# Antibody Fv variants against [ribosomal protein bS18]-alanine N-acetyltransferase

The target is [ribosomal protein bS18]-alanine N-acetyltransferase from Zetaproteobacteria.

Target sequence (residues carry no prefix): MGLNYRSGTIDDIEHVFRLSRLVLDEAWSKNVMLQSLQVGYDLYVCYQETMLAGYVLSQDILLETQIMQVCVHQDVRGMGVGKTLMLMLMQDKQDADELMLEVRSSNALAQGFYAHLGFKQAGVRPNYYSKTKTKPREDAVVMVYSPA

Starting Fv (heavy chain H: and light chain L:, each numbered sequentially): VH: DVQLQESGPSLVKPSQTLSLTCSVTGDSIILHAWSWIRKFPGNRLEYMGYVLLLGNTYYNPSLKSRISITRDTSKNQYYLDLNSVTTEDTATYYCANVLGSYWGQGTLVTVSA VL: DIVLTQSPATLSVTPGNSVSLSCRASQSVSNYLHWYQQKSHESPRLLIKYASQSVSGIPSRFSGSGSGTDFTLSINSVETEDFGMYFCQQGLTYYITFGGGTKLEIK

Modelled complex:
């Protein structure tokens, strides 16, 4: 069965919320996720039939696009879902000065993924990530992409 | 129903650090970019600086060495620290989101000996 | 460093008349120019974004025009609640600045 990519809407929030709880260490509440779209965040989704395979959530502020969440369901990892979602966002945001994201300093796989998309390390935020049940307090690596 | 409330001292002595808190209710601070703006006697506004969604900051060059804007998402608050104040820093201080749709009511801070 | 010059500094008007407030930038800000109102004892309120875009909850008598360096806020048929300060703000650069303001007062 194929993968279907499109812009997301408020109707996708229930699926997005459930996937975020499976993937993210500190998932937003469903109400906060709903509010994000109401205040103008951009959502990109990928479905395999009725299952949400992945999503990306971003917001444009001034001259930057800030990429807030990137989630891919475990069952479709390695199928290029994250890459395709990011390329959709990057194509939509060609007019931004920079696209920015943050990733845990220990997460070398994500850093390598973003680097292959053309993001470059621009800095480190000490002790940015709070301690979770499974992870210590940790630095964030700031990565940026400058559209041509 | 988003509400912003500034809090902190109303009187600060020269050379001290002015520290203000903005408490946000009705929405999570992680959803917005946040700024500090001040109004001087004589109705002049100054955009002091802001913090974007991912924590990167931009400060007015005239304040760059003295200003710090930080956040605490667990408390739903963000902060202004302005070092080495002088009487010229006497103003009403506002917190606001960068898009300008939410504003606090403002707090007057007087810098005097 | 982008300087915004607002004119006139004070504008006296009889309710019911229309007015235009000017903002001029020292260099082009494209359409990254926003307008705010601040009444006495109140916080600023966003009126117009991106030179001419409406803002939800703002009366339609407020409109904006211009691009580049010359911008105008128009108030059609001024009401008594409109008196106060008006500021332009540029956001083309990361170093956001305000104009000096125009005071709108009753004639």

All structures and binding outcomes here are computed rather than measured.

## Round 1: H:L52S

H:L52, in CDR-H2, rests against target residues I61, E64 and Q66, and is changed to a small, polar serine. By prediction, the H:L52S variant should bind the target far less tightly than the starting design, which remains the running best. No reliable bound structure emerges, but serine probably cannot cover the surface that leucine fits.

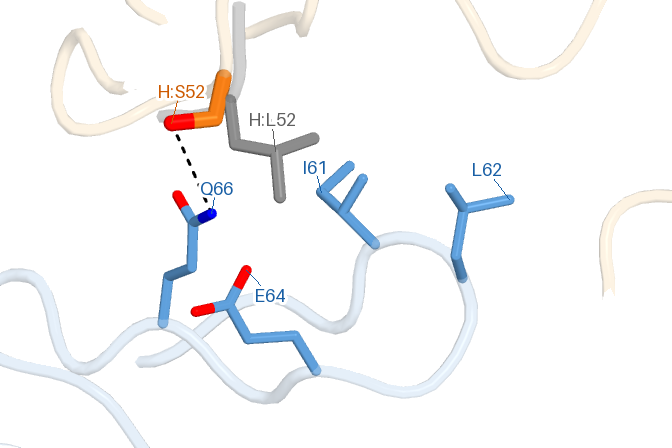
H:L52S beside target I61, L62, E64 and Q66, with the old side chain gray, the new one orange and target residues blue. Here and below, any dashes link polar atoms that lie close in one sampled model; only those that persist from model to model count as bonds in the text.

## Round 2: H:L54M

H:L54, also in CDR-H2, nestles among Q66, M68, M100, L101 and E102, and makes backbone hydrogen bonds to Q66, R125 and Y128. With H:L54M, predictions suggest, the binder may well bind the target much less avidly. The variant cannot be placed with confidence and is dropped. Methionine is also hydrophobic, so leucine's branched shape may be what matters.

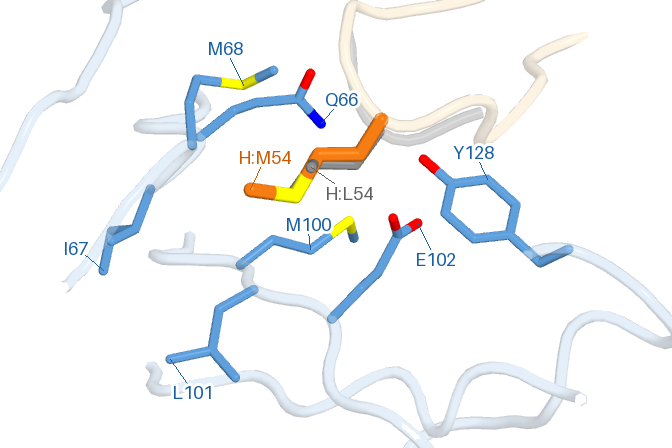
H:L54M among target Q66, M68, M100, L101 and E102.

## Round 3: H:A33L

H:A33, in CDR-H1, touches I61 with its methyl group. If H:A33L is engineered into this binder, the target is expected to find it a far looser partner. The binding geometry becomes uncertain, possibly because the space beside I61 is too small for leucine. Alanine stays.

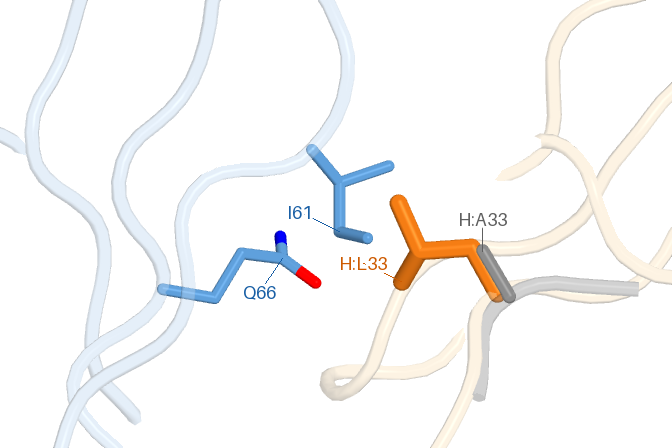
H:A33L laid onto the earlier design's pose, near target I61 and Q66.

## Round 4: H:I30P

H:I30, in CDR-H1, lies against W28 and makes a backbone hydrogen bond to Y41. H:I30P appears to impair predicted binding severely, and is discarded. No dependable complex is available to show why. Proline restricts the backbone and lacks an amide hydrogen, so it may distort the loop.

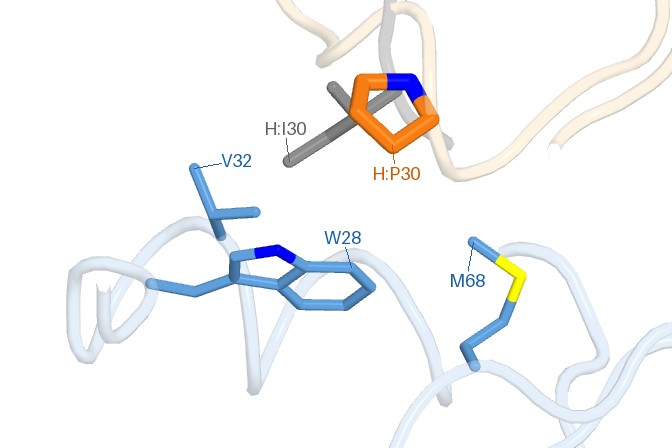
H:I30P laid onto the earlier design's pose, near target W28, V32 and M68.

## Round 5: L:L92A

L:L92, in CDR-L3, only grazes target L63. The L:L92A variant should, as modelled, bind the target more tightly than the running best, and it takes over that role. Alanine makes the same marginal contact, so the contacts do not explain the gain.

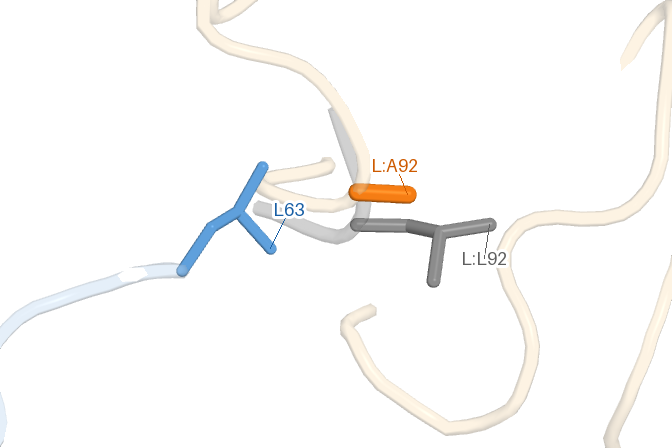
L:L92A beside target L63.

## Round 6: L:Y32R

L:Y32, in CDR-L1, has no consistent contact with the target. With L:Y32R, the binder may well bind more avidly, according to the prediction, and the change joins L:L92A in the running best. Arginine hydrogen-bonds to the backbone of target L62 and leans on target L63. Its length and hydrogen-bond donors probably put an idle position to use, outweighing the loss of the H:L54 backbone bond to Y128.

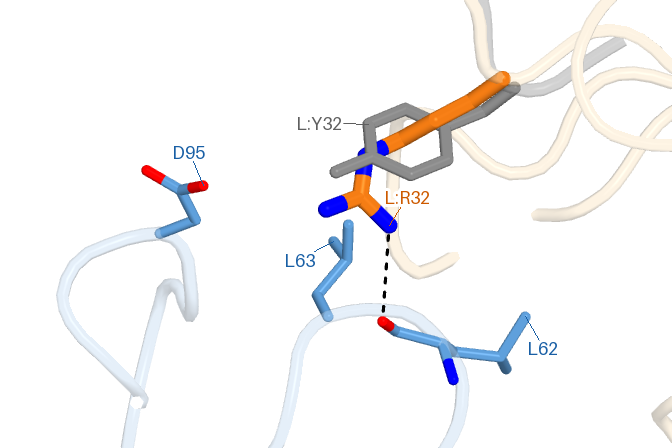
L:Y32R near target L62, L63 and D95.

## Round 7: H:L54I

In the running best, H:L54 contacts Q66, M68, M100, L101 and E102, with backbone bonds to Q66 and R125. If H:L54I is introduced, the target is predicted to find the binder a much looser partner. Isoleucine loses the L101 contact and the R125 bond. Branching closer to the backbone seems to spoil the fit even at equal size, and leucine is retained.

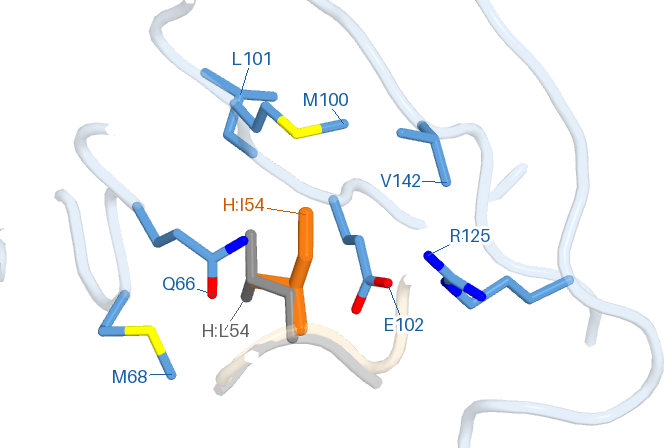
H:L54I among target Q66, M68, M100, L101, E102 and R125.

## Round 8: H:L52Y

H:L52, which meets I61, E64 and Q66, is changed to a larger, aromatic tyrosine. H:L52Y appears to weaken computed binding greatly and is not kept. Tyrosine preserves those contacts, reaches target L62 and hydrogen-bonds to the I61 backbone. Elsewhere, H:L53 gains contact with Y41, while H:L99 in CDR-H3 loses I61. The ring may make its extra contacts at the expense of the surrounding fit.

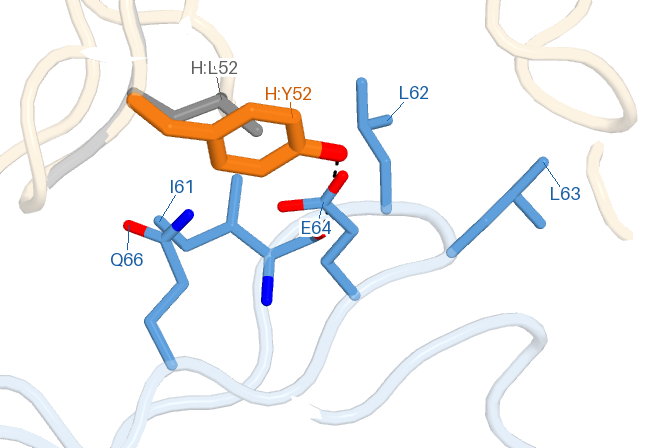
H:L52Y beside target I61, L62, L63, E64 and Q66.

## Round 9: L:Y94R

L:Y94, in CDR-L3, lies across target L63 and E64 and hydrogen-bonds to E64. The L:Y94R variant is expected to bind less tightly than the running best, so tyrosine stays. Arginine forms salt bridges with E64 and E98 but gives up the ring's packing. Charged groups must shed water to pair, so these bridges may not repay that loss.

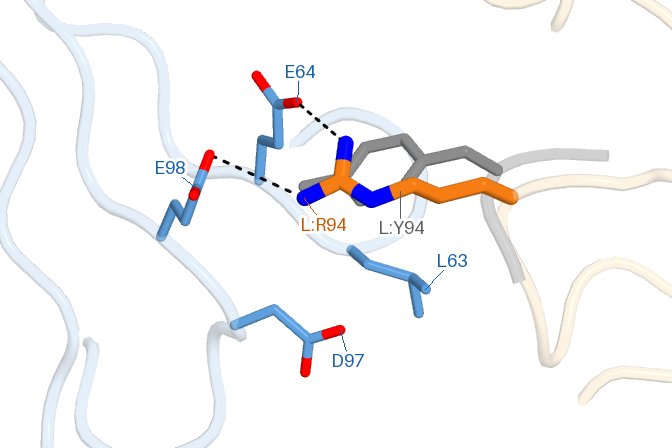
L:Y94R near target L63, E64, D97 and E98.

## Round 10: H:L54G

This change removes the H:L54 side chain from its place among Q66, M68, M100, L101 and E102. With H:L54G, the modelled binder may well bind far less avidly, and the running best stands. Glycine keeps only the backbone bond to R125. H:N56 gains a hydrogen bond to R125 but loses one to E64, while Q66 loses its contact with H:L52 and its backbone bond from H:L53. Leucine therefore seems to seat much of CDR-H2.

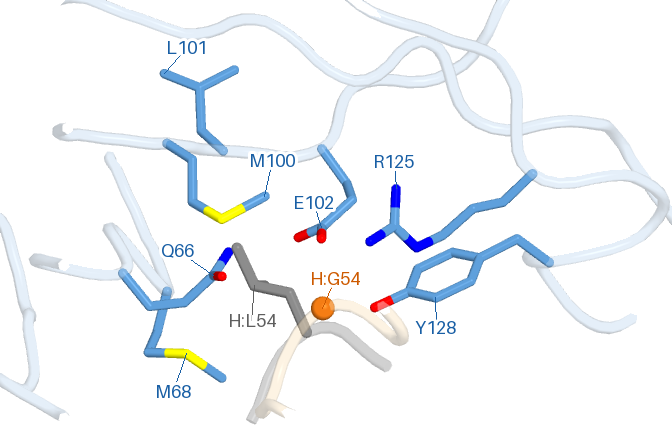
H:L54G among target Q66, M68, M100, E102 and R125.

## Round 11: H:L31M

H:L31, in CDR-H1, is surrounded by W28, V32, Q35, S36 and Y41, and makes a backbone hydrogen bond to Y41. If H:L31M is built into this binder, the target is expected to find it a far looser partner. The variant has no well-defined placement and is set aside. This partly aromatic site may suit compact leucine better than a longer, more flexible chain.

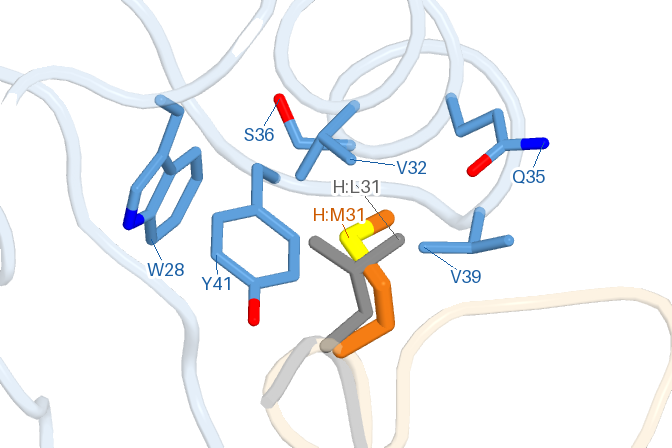
H:L31M laid onto the earlier design's pose, among target W28, V32, Q35, S36, V39 and Y41.

## Round 12: H:L54A

Alanine leaves a single methyl group where H:L54 meets Q66, M68, M100, L101 and E102. H:L54A appears to impair predicted binding sharply and is not carried forward. The resulting complex is too uncertain to assign contacts, but alanine is probably too short to fill the space that leucine occupies.

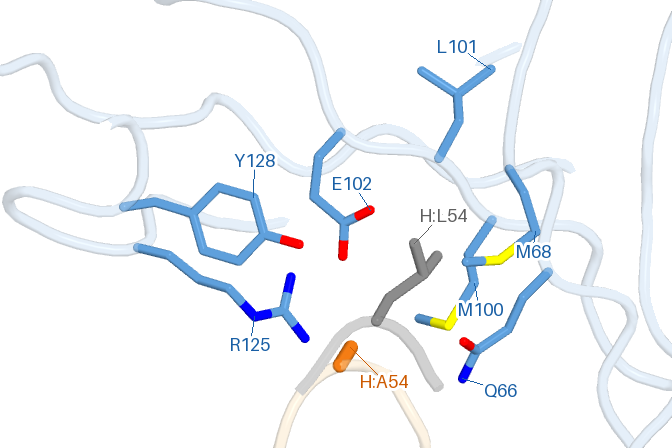
H:L54A among target Q66, M68, M100, L101 and E102.

## Round 13: L:G91D

L:G91, in CDR-L3, has no side chain and just brushes target L63. By prediction, the L:G91D variant should bind more tightly than the running best, and the change is kept. Aspartate rests against target L62. Meanwhile, H:L54 regains its backbone bond to Y128, and H:L52 loses contact with E64. No salt bridge to the target appears, so the benefit may come from added packing or a small shift of the interface.

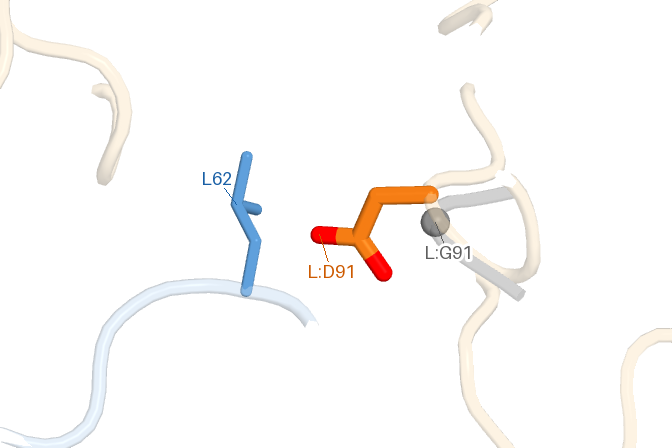
L:G91D beside target L62.

## Round 14: H:L52Y with L:G91D present

H:L52 now touches I61 and Q66, and is again changed to tyrosine. With H:L52Y, predictions indicate, the binder may well bind far less avidly than the running best, so leucine remains. Tyrosine again bonds to the I61 backbone and contacts target I61, L62, E64 and Q66. These contacts alone do not explain the loss, though the ring may be too bulky in either background.

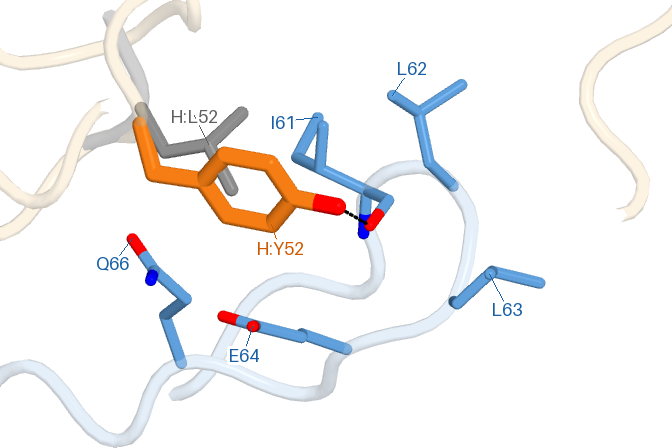
H:L52Y near target I61, L62, L63, E64 and Q66.

## The design with L:Y32R, L:G91D and L:L92A

The best design overall combines these light-chain changes with the original heavy chain. It is predicted to bind far better than the starting Fv, and its interface is modelled with confidence.

Final sequence: VH: DVQLQESGPSLVKPSQTLSLTCSVTGDSIILHAWSWIRKFPGNRLEYMGYVLLLGNTYYNPSLKSRISITRDTSKNQYYLDLNSVTTEDTATYYCANVLGSYWGQGTLVTVSA VL: DIVLTQSPATLSVTPGNSVSLSCRASQSVSNRLHWYQQKSHESPRLLIKYASQSVSGIPSRFSGSGSGTDFTLSINSVETEDFGMYFCQQDATYYITFGGGTKLEIK

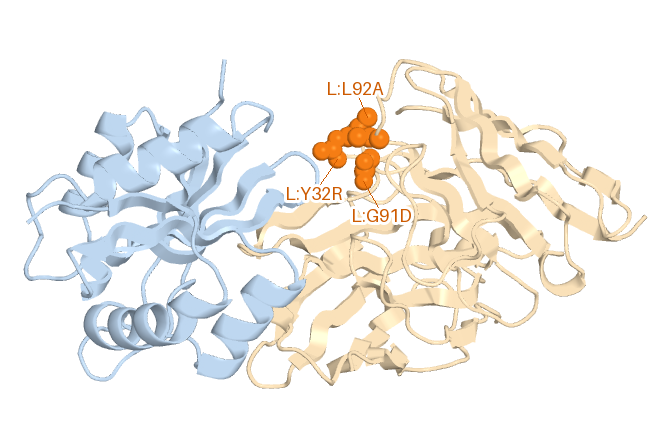
The whole final complex, with the target pale blue, the binder pale orange and the side chains of L:Y32R, L:G91D and L:L92A as orange spheres.

## What the predictions favor for this target

Hydrophobic heavy-chain residues of closely matched shape carry the modelled interface. The predictions favor H:L31 beside W28 and Y41, H:L52 against I61 and Q66, and H:L54 among M68, M100 and their neighbors. They also prefer a small H:A33 at I61 and isoleucine over proline at H:I30. H:L53, H:N56 and H:Y58 supply hydrogen bonds around E64 and Q66, although alternatives there are untested.

The predicted gains come from light-chain positions that start with little or no contact near target L62 and L63. Here the predictions favor a long hydrogen-bond donor at L:R32, aspartate packing at L:D91 and a small residue at L:A92, while keeping the aromatic L:Y94.

They argue against shrinking or reshaping H:L54, putting serine or tyrosine at H:L52, replacing H:L31 with methionine, or enlarging H:A33 to leucine. Extra hydrogen bonds or salt bridges do not ensure tighter predicted binding when existing packing is lost.